The starting design is an antibody Fv modelled against a nucleotidyltransferase domain-containing protein from Prevotella. All structures and outcomes described here are computed predictions, and none has been tested experimentally.

Target sequence: MEARLYGSEARGDARPDSDIDLLILVDQPTVTGKDEDAIFAPLYQLELQSGVIINPLIIPKSQWGANVSPFYINVENEGVVL

Starting design: VH: QVQLQESGPGLVKPSETLSLTCTVSGGPISYSFLYWGWIRQPPGKGLEWIGSINHRGSANYNPSLKSRVTISVDTSKNQFSLKMNSMTAADTAVYYCAREYVYKYLGEGLRRIYYFNYWGQGTLVTVSS VL: QSALTQPPSVSGAPGQRVAISCTGSSANIGAGYAVHWYQQLPRTAPKLLIYGGSFRASGVPDRFSGSQSGTSASLVITGLQPEDEADYFCQSVDYSTGARVFGTGTKVTVL

Co-folded model of the target and the binder:
């Protein structure tokens, strides 16, 4: 499993109260509801503790880059691997 | 895993108010990155978005329905609700509640992209005298 | 609000390829909003099939694929199976209102 920042935090122009945009690339070929719950629960706890909103997007690694889109290009150009 | 269940009356008289509740189980309604939506489908026809709400009560509505629709959220019960005033025969439809996932698109500005990744089973509401 | 336009029906024999178009405008798909796809089997709720233009949802086989360009999107089903007989809806967001906009729907018939 790999995580990347994208959006204003990745560009370095985030305001202090900005949401954190988080791309989560998982090793499984698809993302089940169980997989989502396992990822969402700890992120929710982190939001409660920090007061910062986290916007997760969960995509299988095998599907990332299978179709080149403007979103894919932008994240590959300015995303920050965590 | 998250499950959604609609509840409310299946029959409403013309001019009356529809009131539906969606109960969310298997996950909290209060995730900040989620919206909770109502969508309807007249028999044999397509899908129409009614509106969506987040856990703080911030709602967006279909402009064509906005004047007679109110969506509300009760985080203590893990529920959200729909009221639709002045029902007519044209409002006969299956009403779905759904979990709406949102992410921001990288581009020339922040864009929120919304899709419905879990749906309730739907409840038929018939408007008839 | 304008619906996204889809053909009313498409058909194919088992094993064949079918494509479903979804035509929007500069106010939605053309403004850079991703297209999502839903499958609705008879008398069931819609189920998410494709999100973010091309990502398959859980349990969706790789014979389903999505793409988008300009103001349009496409759902392609290869190796068509009898269980694929369903209604398919695209969906996006209107930039100016934030309204979620569904396509007109396409019935896929397996011959």
């Amino acid at each position: 499993m790999e995580a990347r920042l994208y959006g204003s935090e990745a560009r370095g122009d985030a305001r202090p109260d900005s949401d954190i945009d988080l791309l989560i690339l998982v090793d499984q070929p698809t993302v089940t509801g169980k997989d989502e719950d396992a990822i969402f629960a700890p992120l929710y706890q982190l939001e409660l503790q920090s007061g910062v909103i986290i916007n997760p997007l969960i995509i299988p690694k095998s599907q990332w880059g299978a179709n080149v889109s403007p979103f894919y290009i932008n994240v590959e150009n300015e995303g920050v691997v965590l | 895993q998250v499950q959604l269940q609609e509840s409310g009356p299946g029959l409403v008289k013309p001019s009356e108010t529809l009131s539906l509740t969606c109960t969310v189980s298997g996950g909290p309604i209060s995730y900040s990155f989620l919206y909770w939506g109502w969508i309807r489908q007249p028999p044999g026809k397509g899908l129409e978005w009614i509106g969506s709400i987040n856990h703080r009560g911030s709602a967006n509505y279909n402009p064509s329905l906005k004047s007679r629709v109110t969506i509300s959220v009760d985080t203590s019960k893990n529920q959200f609700s729909l009221k639709m005033n002045s029902m007519t025969a044209a409002d006969t439809a299956v009403y779905y509640c759904a979990r709406e996932y949102v992410y921001k698109y990288l581009g020339e500005g922040l864009r929120r992209i919304y899709y419905f990744n879990y749906w309730g089973q739907g409840t038929l509401v018939t408007v008839s005298s | 609000q304008s619906a996204l336009t889809q053909p009313p029906s498409v058909s194919g024999a088992p094993g064949q390829r079918v494509a479903i178009s979804c035509t929007g405008s500069s106010a939605n798909i053309g403004a850079g909003y991703a297209v999502h796809w839903y499958q609705q089997l008879p008398r069931t709720a819609p189920k998410l099939l494709i999100y973010g233009g091309s990502f398959r949802a859980s349990g969706v086989p790789d014979r389903f694929s999505g793409s988008q360009s300009g103001t349009s999107a496409s759902l392609v089903i290869t190796g068509l199976q009898p269980e694929d007989e369903a209604d398919y809806f695209c969906q996006s967001v209107d930039y100016s209102t934030g309204a979620r906009v569904f396509g007109t729907g396409t019935k896929v018939t397996v011959l």

Residues are numbered sequentially along each chain, not by an antibody scheme. In the first heavy-chain loop, Y31 and F33 lie against target F40, and S32 hydrogen-bonds to target E47. The long third heavy-chain loop covers target P56, L57 and F71, with its R99 and K104 forming salt bridges to target E36 and D19. The second light-chain loop rests on target I59, Q63, W64 and N67. Each round is compared with the working design, the best so far.

Round 1 swaps heavy-chain Y to I at position 103, which is predicted to be harmless. Isoleucine keeps the tyrosine's contact with target L57 but not with F71, and heavy-chain K104 loses a backbone hydrogen bond to target Y6. The ring appears dispensable, but without a gain the swap is not kept.

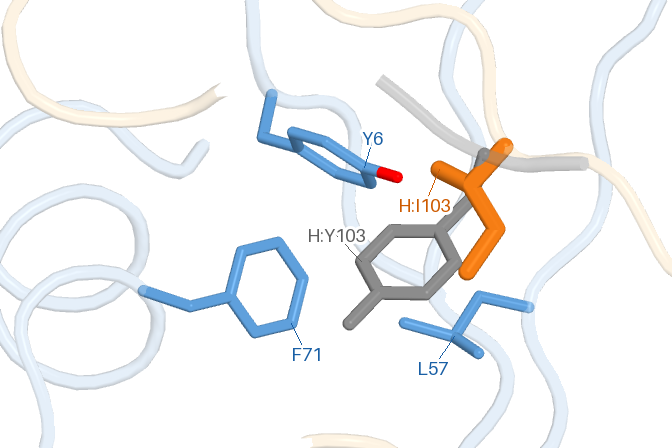
Heavy-chain Y to I at position 103, with the old side chain gray, the new one orange, and target Y6, L57 and F71 blue. The close-ups each come from a single predicted structure, whose polar contacts are dashed; only those that persist from model to model count as bonds in the text.

Round 2 combines heavy-chain Y to F at position 31 with I to F at position 113, and predicted affinity holds level. Heavy-chain F31 retains target F40 and Y44 and adds A41, while position 113, previously free, reaches target L57. A salt bridge to target D37 appears as the one to D19 disappears. Gains and losses may cancel, and the starting design stays.

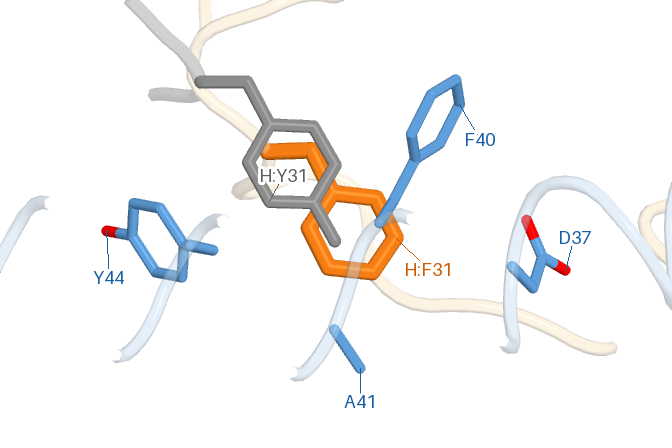
Heavy-chain Y to F at position 31, beside target D37, F40, A41 and Y44.

In round 3, heavy-chain Y to F at position 31 and F to L at position 33 are together predicted to be harmful. Both original rings lie on target F40, but the variant cannot be placed reliably, so its contacts offer no explanation. The tolerance of F31 in round 2 casts suspicion on the leucine. Neither swap is kept.

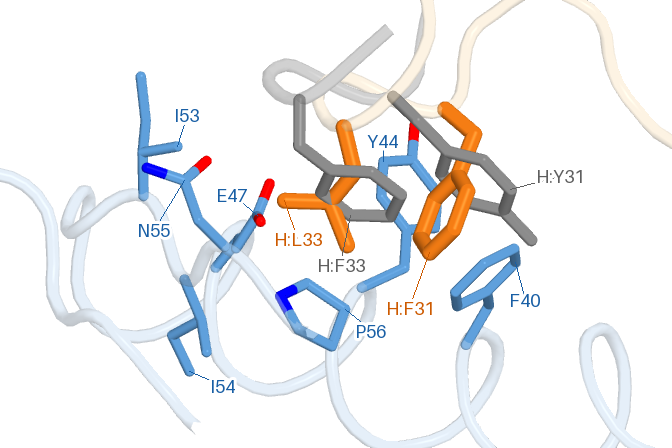
Heavy-chain Y to F at position 31 and F to L at position 33, near target F40, Y44 and P56.

Round 4 makes heavy-chain G to P at position 107 and I to F at position 113, and the pair is predicted to be tolerated. Neither original residue has a steady partner. The proline only grazes target S8 and R11, the phenylalanine meets target F71, and heavy-chain Y101 loses its hydrogen bond to the target L57 backbone. The working design is unchanged.

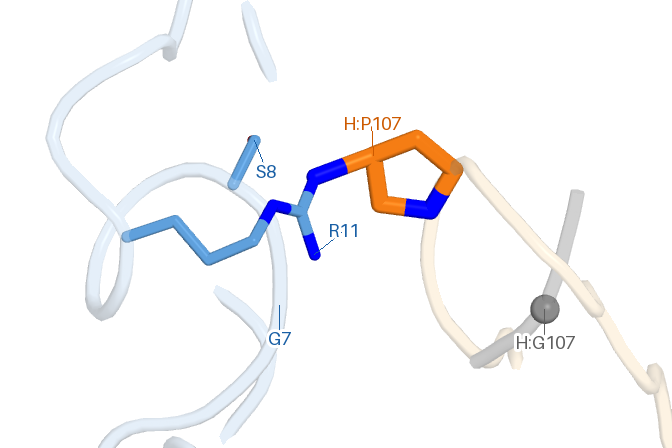
Heavy-chain G to P at position 107 near target G7, S8 and R11, with the old binder laid onto the new pose.

With heavy-chain Y to F at position 105 in round 5, the modelled interaction is about as strong as before. Either ring sits against target F71, which suggests that the hydroxyl contributes little here. Tyrosine is retained.

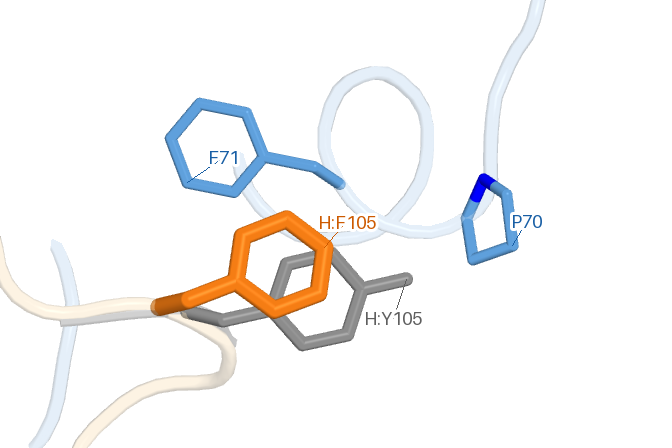
Heavy-chain Y to F at position 105, beside target P70 and F71.

Round 6 pairs heavy-chain Y to I at position 103 with light-chain G to F at position 53, and predicted affinity rises sharply. Where glycine has no lasting contact, light-chain F53 covers target S69, P70 and F71. Heavy-chain I103 touches target L57 and F71, like the tyrosine it replaces.

Because the isoleucine alone is neutral in round 1, the gain probably comes from the phenylalanine, alone or in concert with it. Proline and phenylalanine offer good nonpolar surfaces for an aromatic ring, and burying them apparently outweighs lost hydrogen bonds to target Y6 and L57. Both swaps enter the working design.

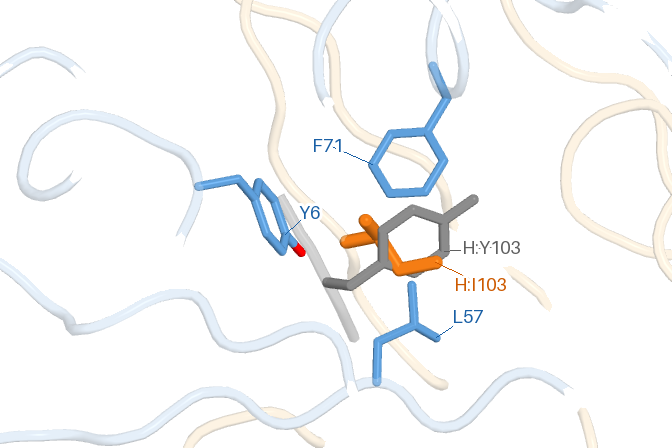
Heavy-chain Y to I at position 103, among target Y6, L57 and F71.

The round 7 variant, with heavy-chain R to D at position 56 and Y to L at position 101, is predicted to bind worse. Aspartate gives up the arginine's marginal contact with target I53. Leucine still meets target F40, but misses L57 and lacks a hydroxyl to bond with the P56 backbone. The latter losses look more important, though the swaps are not separated, and both are dropped.

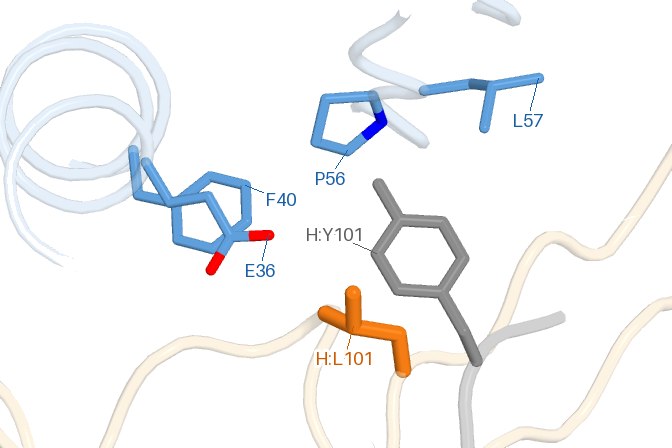
Heavy-chain Y to L at position 101, with target E36, F40, P56 and L57.

Round 8 introduces heavy-chain F to V at position 33 and light-chain S to L at position 54, a combination predicted to be severely damaging. Valine holds target F40 and P56 but not N55. Leucine trades the serine's contact with target N67 for glancing ones with Q63 and S69. Heavy-chain Y101 and I103 also lose contacts, suggesting a wider disturbance that either swap could cause. Neither is carried forward.

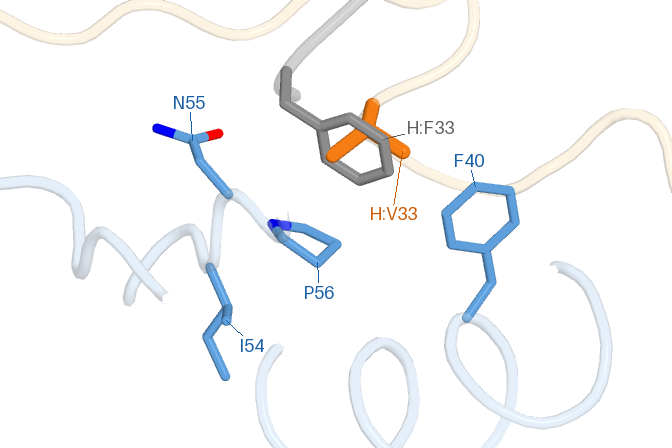
Heavy-chain F to V at position 33, against target F40, I54, N55 and P56.

In round 9, heavy-chain G to S at position 26 and S to G at position 30 are predicted to be harmless. Position 26 only brushes target D37 either way, while glycine at position 30 removes a hydrogen bond that the working design makes to target Y44. That bond seems to be worth little. The working design stands.

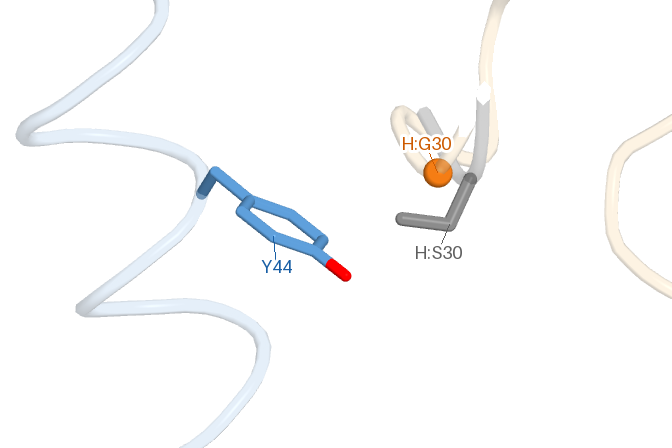
Heavy-chain S to G at position 30, next to target Y44.

Round 10 swaps only heavy-chain F to L at position 33, and the modelled interaction gets much weaker. Phenylalanine spans target F40, N55 and P56, whereas leucine reaches just P56. As in round 8, heavy-chain Y101 leaves target L57 and heavy-chain I103 leaves target F71. Hydrophobicity alone seems insufficient at a site that suits a broad, flat ring, and phenylalanine stays.

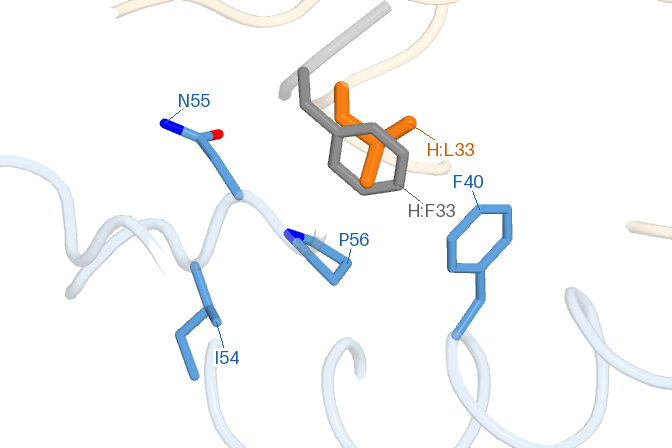
Heavy-chain F to L at position 33, against target F40, I54, N55 and P56.

Round 11 brings heavy-chain S to N at position 30 and light-chain F to V at position 53. Predicted affinity falls. Asparagine preserves the hydrogen bond to target Y44 and adds packing there, but valine loses the whole target patch of S69, P70 and F71. Its short reach is the likelier cause, and both swaps are set aside.

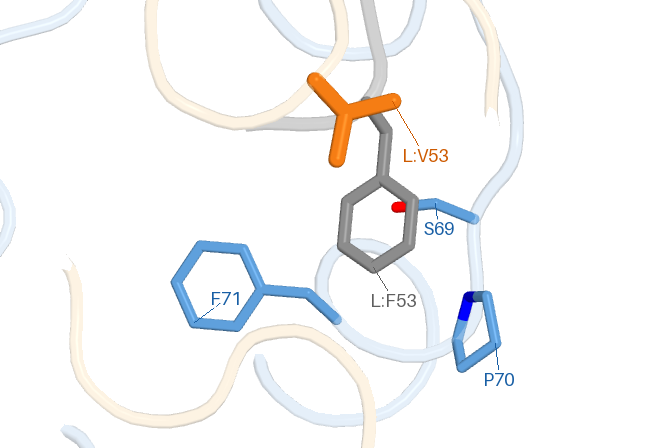
Light-chain F to V at position 53, facing target S69, P70 and F71.

Heavy-chain Y to R at position 101, in round 12, is predicted to be advantageous. Arginine gives up the ring's packing against target F40 and L57, keeps the hydrogen bond to the P56 backbone, and adds one to N55. The backbone of heavy-chain V102 also bonds to target N55. Taken with the leucine of round 7, this suggests that the target strand favors a long hydrogen-bond donor over nonpolar bulk at this spot. Arginine joins the working design.

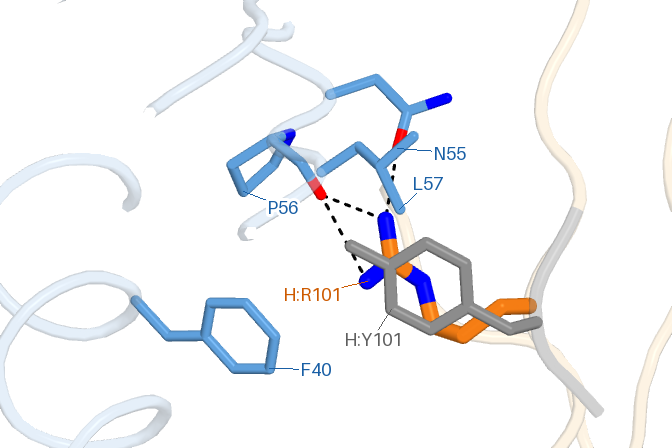
Heavy-chain Y to R at position 101, with target F40, N55, P56 and L57.

Round 13 combines heavy-chain Y to L at position 31 with I to F at position 113, and the modelled interaction gets stronger. The partners are unchanged: target F40 and Y44 for position 31, and target F71 for position 113. Nearby, heavy-chain S30 and S32 gain hydrogen bonds to target Y44 and E47, and heavy-chain F33 reaches target I53, although a bond to target G33 is lost. Leucine may let its loop settle closer, and phenylalanine may fit target F71 better. Their shares are unresolved, and both are carried forward.

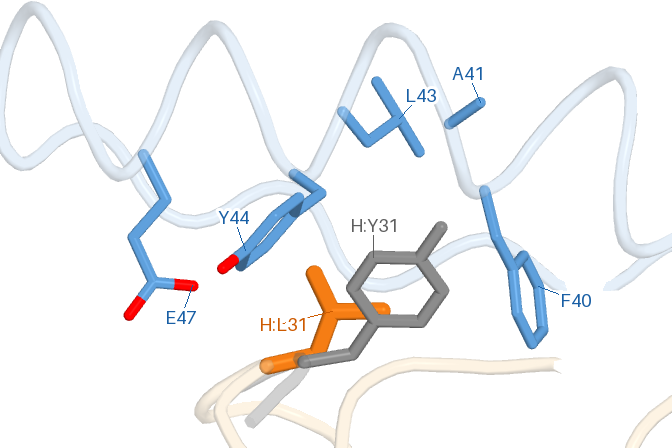
Heavy-chain Y to L at position 31, along target F40, L43, Y44 and E47.

In round 14, heavy-chain L to W at position 31 is predicted to be harmful. Tryptophan adds target D37 and A41 to the leucine's partners, and heavy-chain R99 gains a salt bridge to target D37. However, the contacts just acquired by heavy-chain S30, S32 and F33 all vanish. The bulky ring plausibly gains surface at its neighbors' expense, and leucine remains.

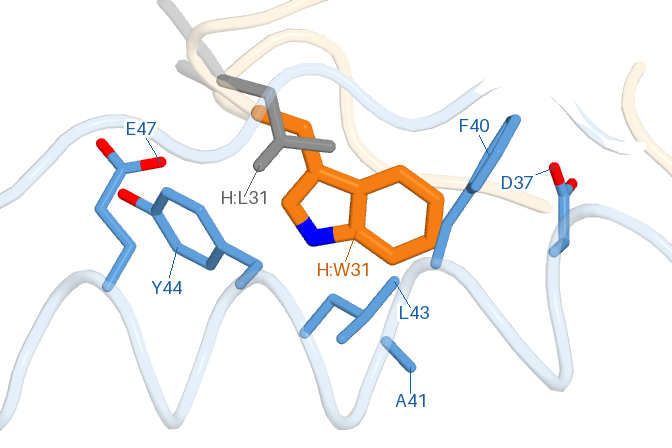
Heavy-chain L to W at position 31, along target D37, F40, A41 and Y44.

Round 15 makes heavy-chain L to F at position 31 and R to H at position 99, giving a variant predicted to bind worse. Phenylalanine keeps target Y44 but loses F40. Histidine, shorter than arginine and mostly uncharged, forfeits the salt bridge to target E36, which instead takes a hydrogen bond from heavy-chain Y118. Either loss could be responsible, and neither swap is kept.

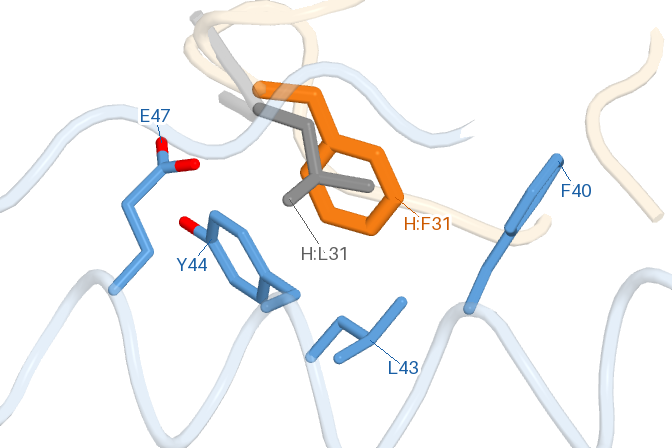
Heavy-chain L to F at position 31, near target F40, L43, Y44 and E47.

With heavy-chain L to D at position 34 in round 16, predicted affinity falls steeply. Leucine rests against target F40, while aspartate finds no stable partner. Heavy-chain L31 also comes off target F40, and contacts with target E47 and I53 are lost. A charge beside this aromatic surface is probably costly to bury and unsettles the loop. The swap is discarded.

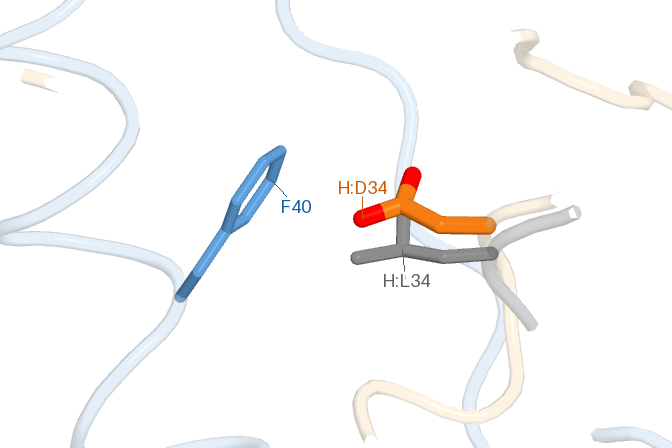
Heavy-chain L to D at position 34, beside target F40.

Round 17 swaps heavy-chain K to Y at position 104 and Y to I at position 105, which is predicted to be highly damaging. Position 104 only skims the target before and after. At position 105, tyrosine covers target P70, F71 and N74, but isoleucine keeps F71 alone, and heavy-chain I103 slips off that residue. Losing the ring is a plausible cause, though it is not tested alone. The working design is retained.

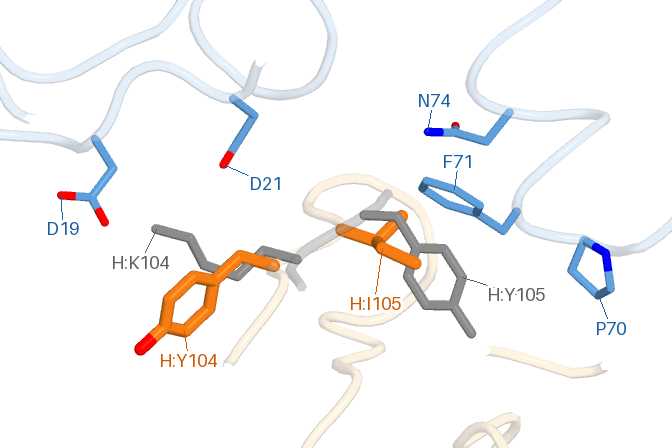
Heavy-chain K to Y at position 104 and Y to I at position 105, with target D19, D21, P70, F71 and N74.

In round 18, light-chain F to V at position 53 is made on its own, and the modelled interaction gets weaker. Valine again fails to reach target S69, P70 and F71, and heavy-chain I103 again loses target F71. This supports the reading of rounds 6 and 11 that the ring matters, and phenylalanine is kept.

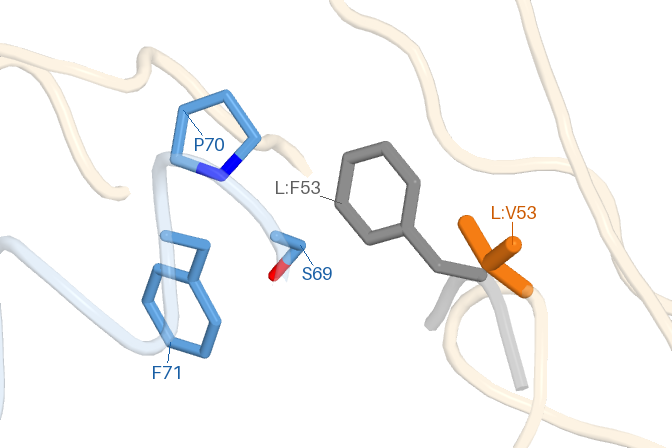
Light-chain F to V at position 53, near target S69, P70 and F71.

The best design overall is that of round 13, which is predicted to bind far better than the start and has a confidently modelled interface. It carries heavy-chain L31, R101, I103 and F113, and light-chain F53.

Final design: VH: QVQLQESGPGLVKPSETLSLTCTVSGGPISLSFLYWGWIRQPPGKGLEWIGSINHRGSANYNPSLKSRVTISVDTSKNQFSLKMNSMTAADTAVYYCARERVIKYLGEGLRRFYYFNYWGQGTLVTVSS VL: QSALTQPPSVSGAPGQRVAISCTGSSANIGAGYAVHWYQQLPRTAPKLLIYGFSFRASGVPDRFSGSQSGTSASLVITGLQPEDEADYFCQSVDYSTGARVFGTGTKVTVL

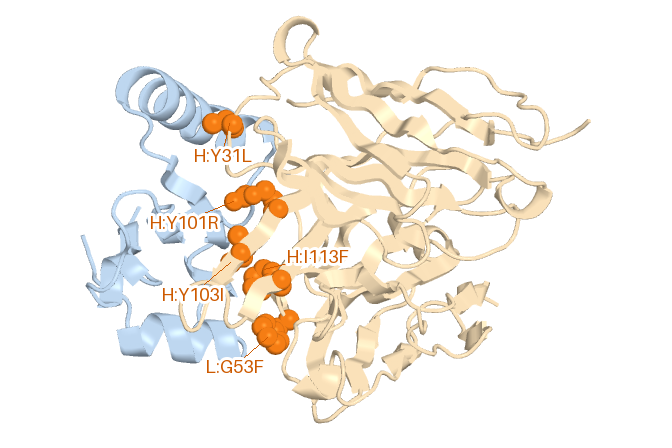
The whole final complex, with the target pale blue, the binder pale orange, and side chains that differ from the start as orange spheres.

The predictions favor a binder that covers two nonpolar patches and hydrogen-bonds to the strand between them. Around target F40 and Y44, they favor an aromatic ring at heavy-chain position 33, a hydrophobic residue at 34 and a moderately sized one, such as leucine, at 31. Around target P70 and F71, they favor rings at light-chain position 53 and heavy-chain position 105, with heavy-chain I103 and F113 completing the cluster. At target N55 and P56, the preferred partner is a long donor, arginine, at heavy-chain position 101, while heavy-chain R99 supplies a positive charge for target E36.

The predictions disfavor smaller aliphatic residues at heavy-chain position 33 or light-chain position 53, aspartate at heavy-chain position 34, and tryptophan at heavy-chain position 31. Less certainly, since the evidence comes from paired swaps, they also disfavor heavy-chain H99, L101 and I105. Extra contacts alone do not raise predicted affinity, and the favored side chains tend to be those that also leave their neighbors seated on the target.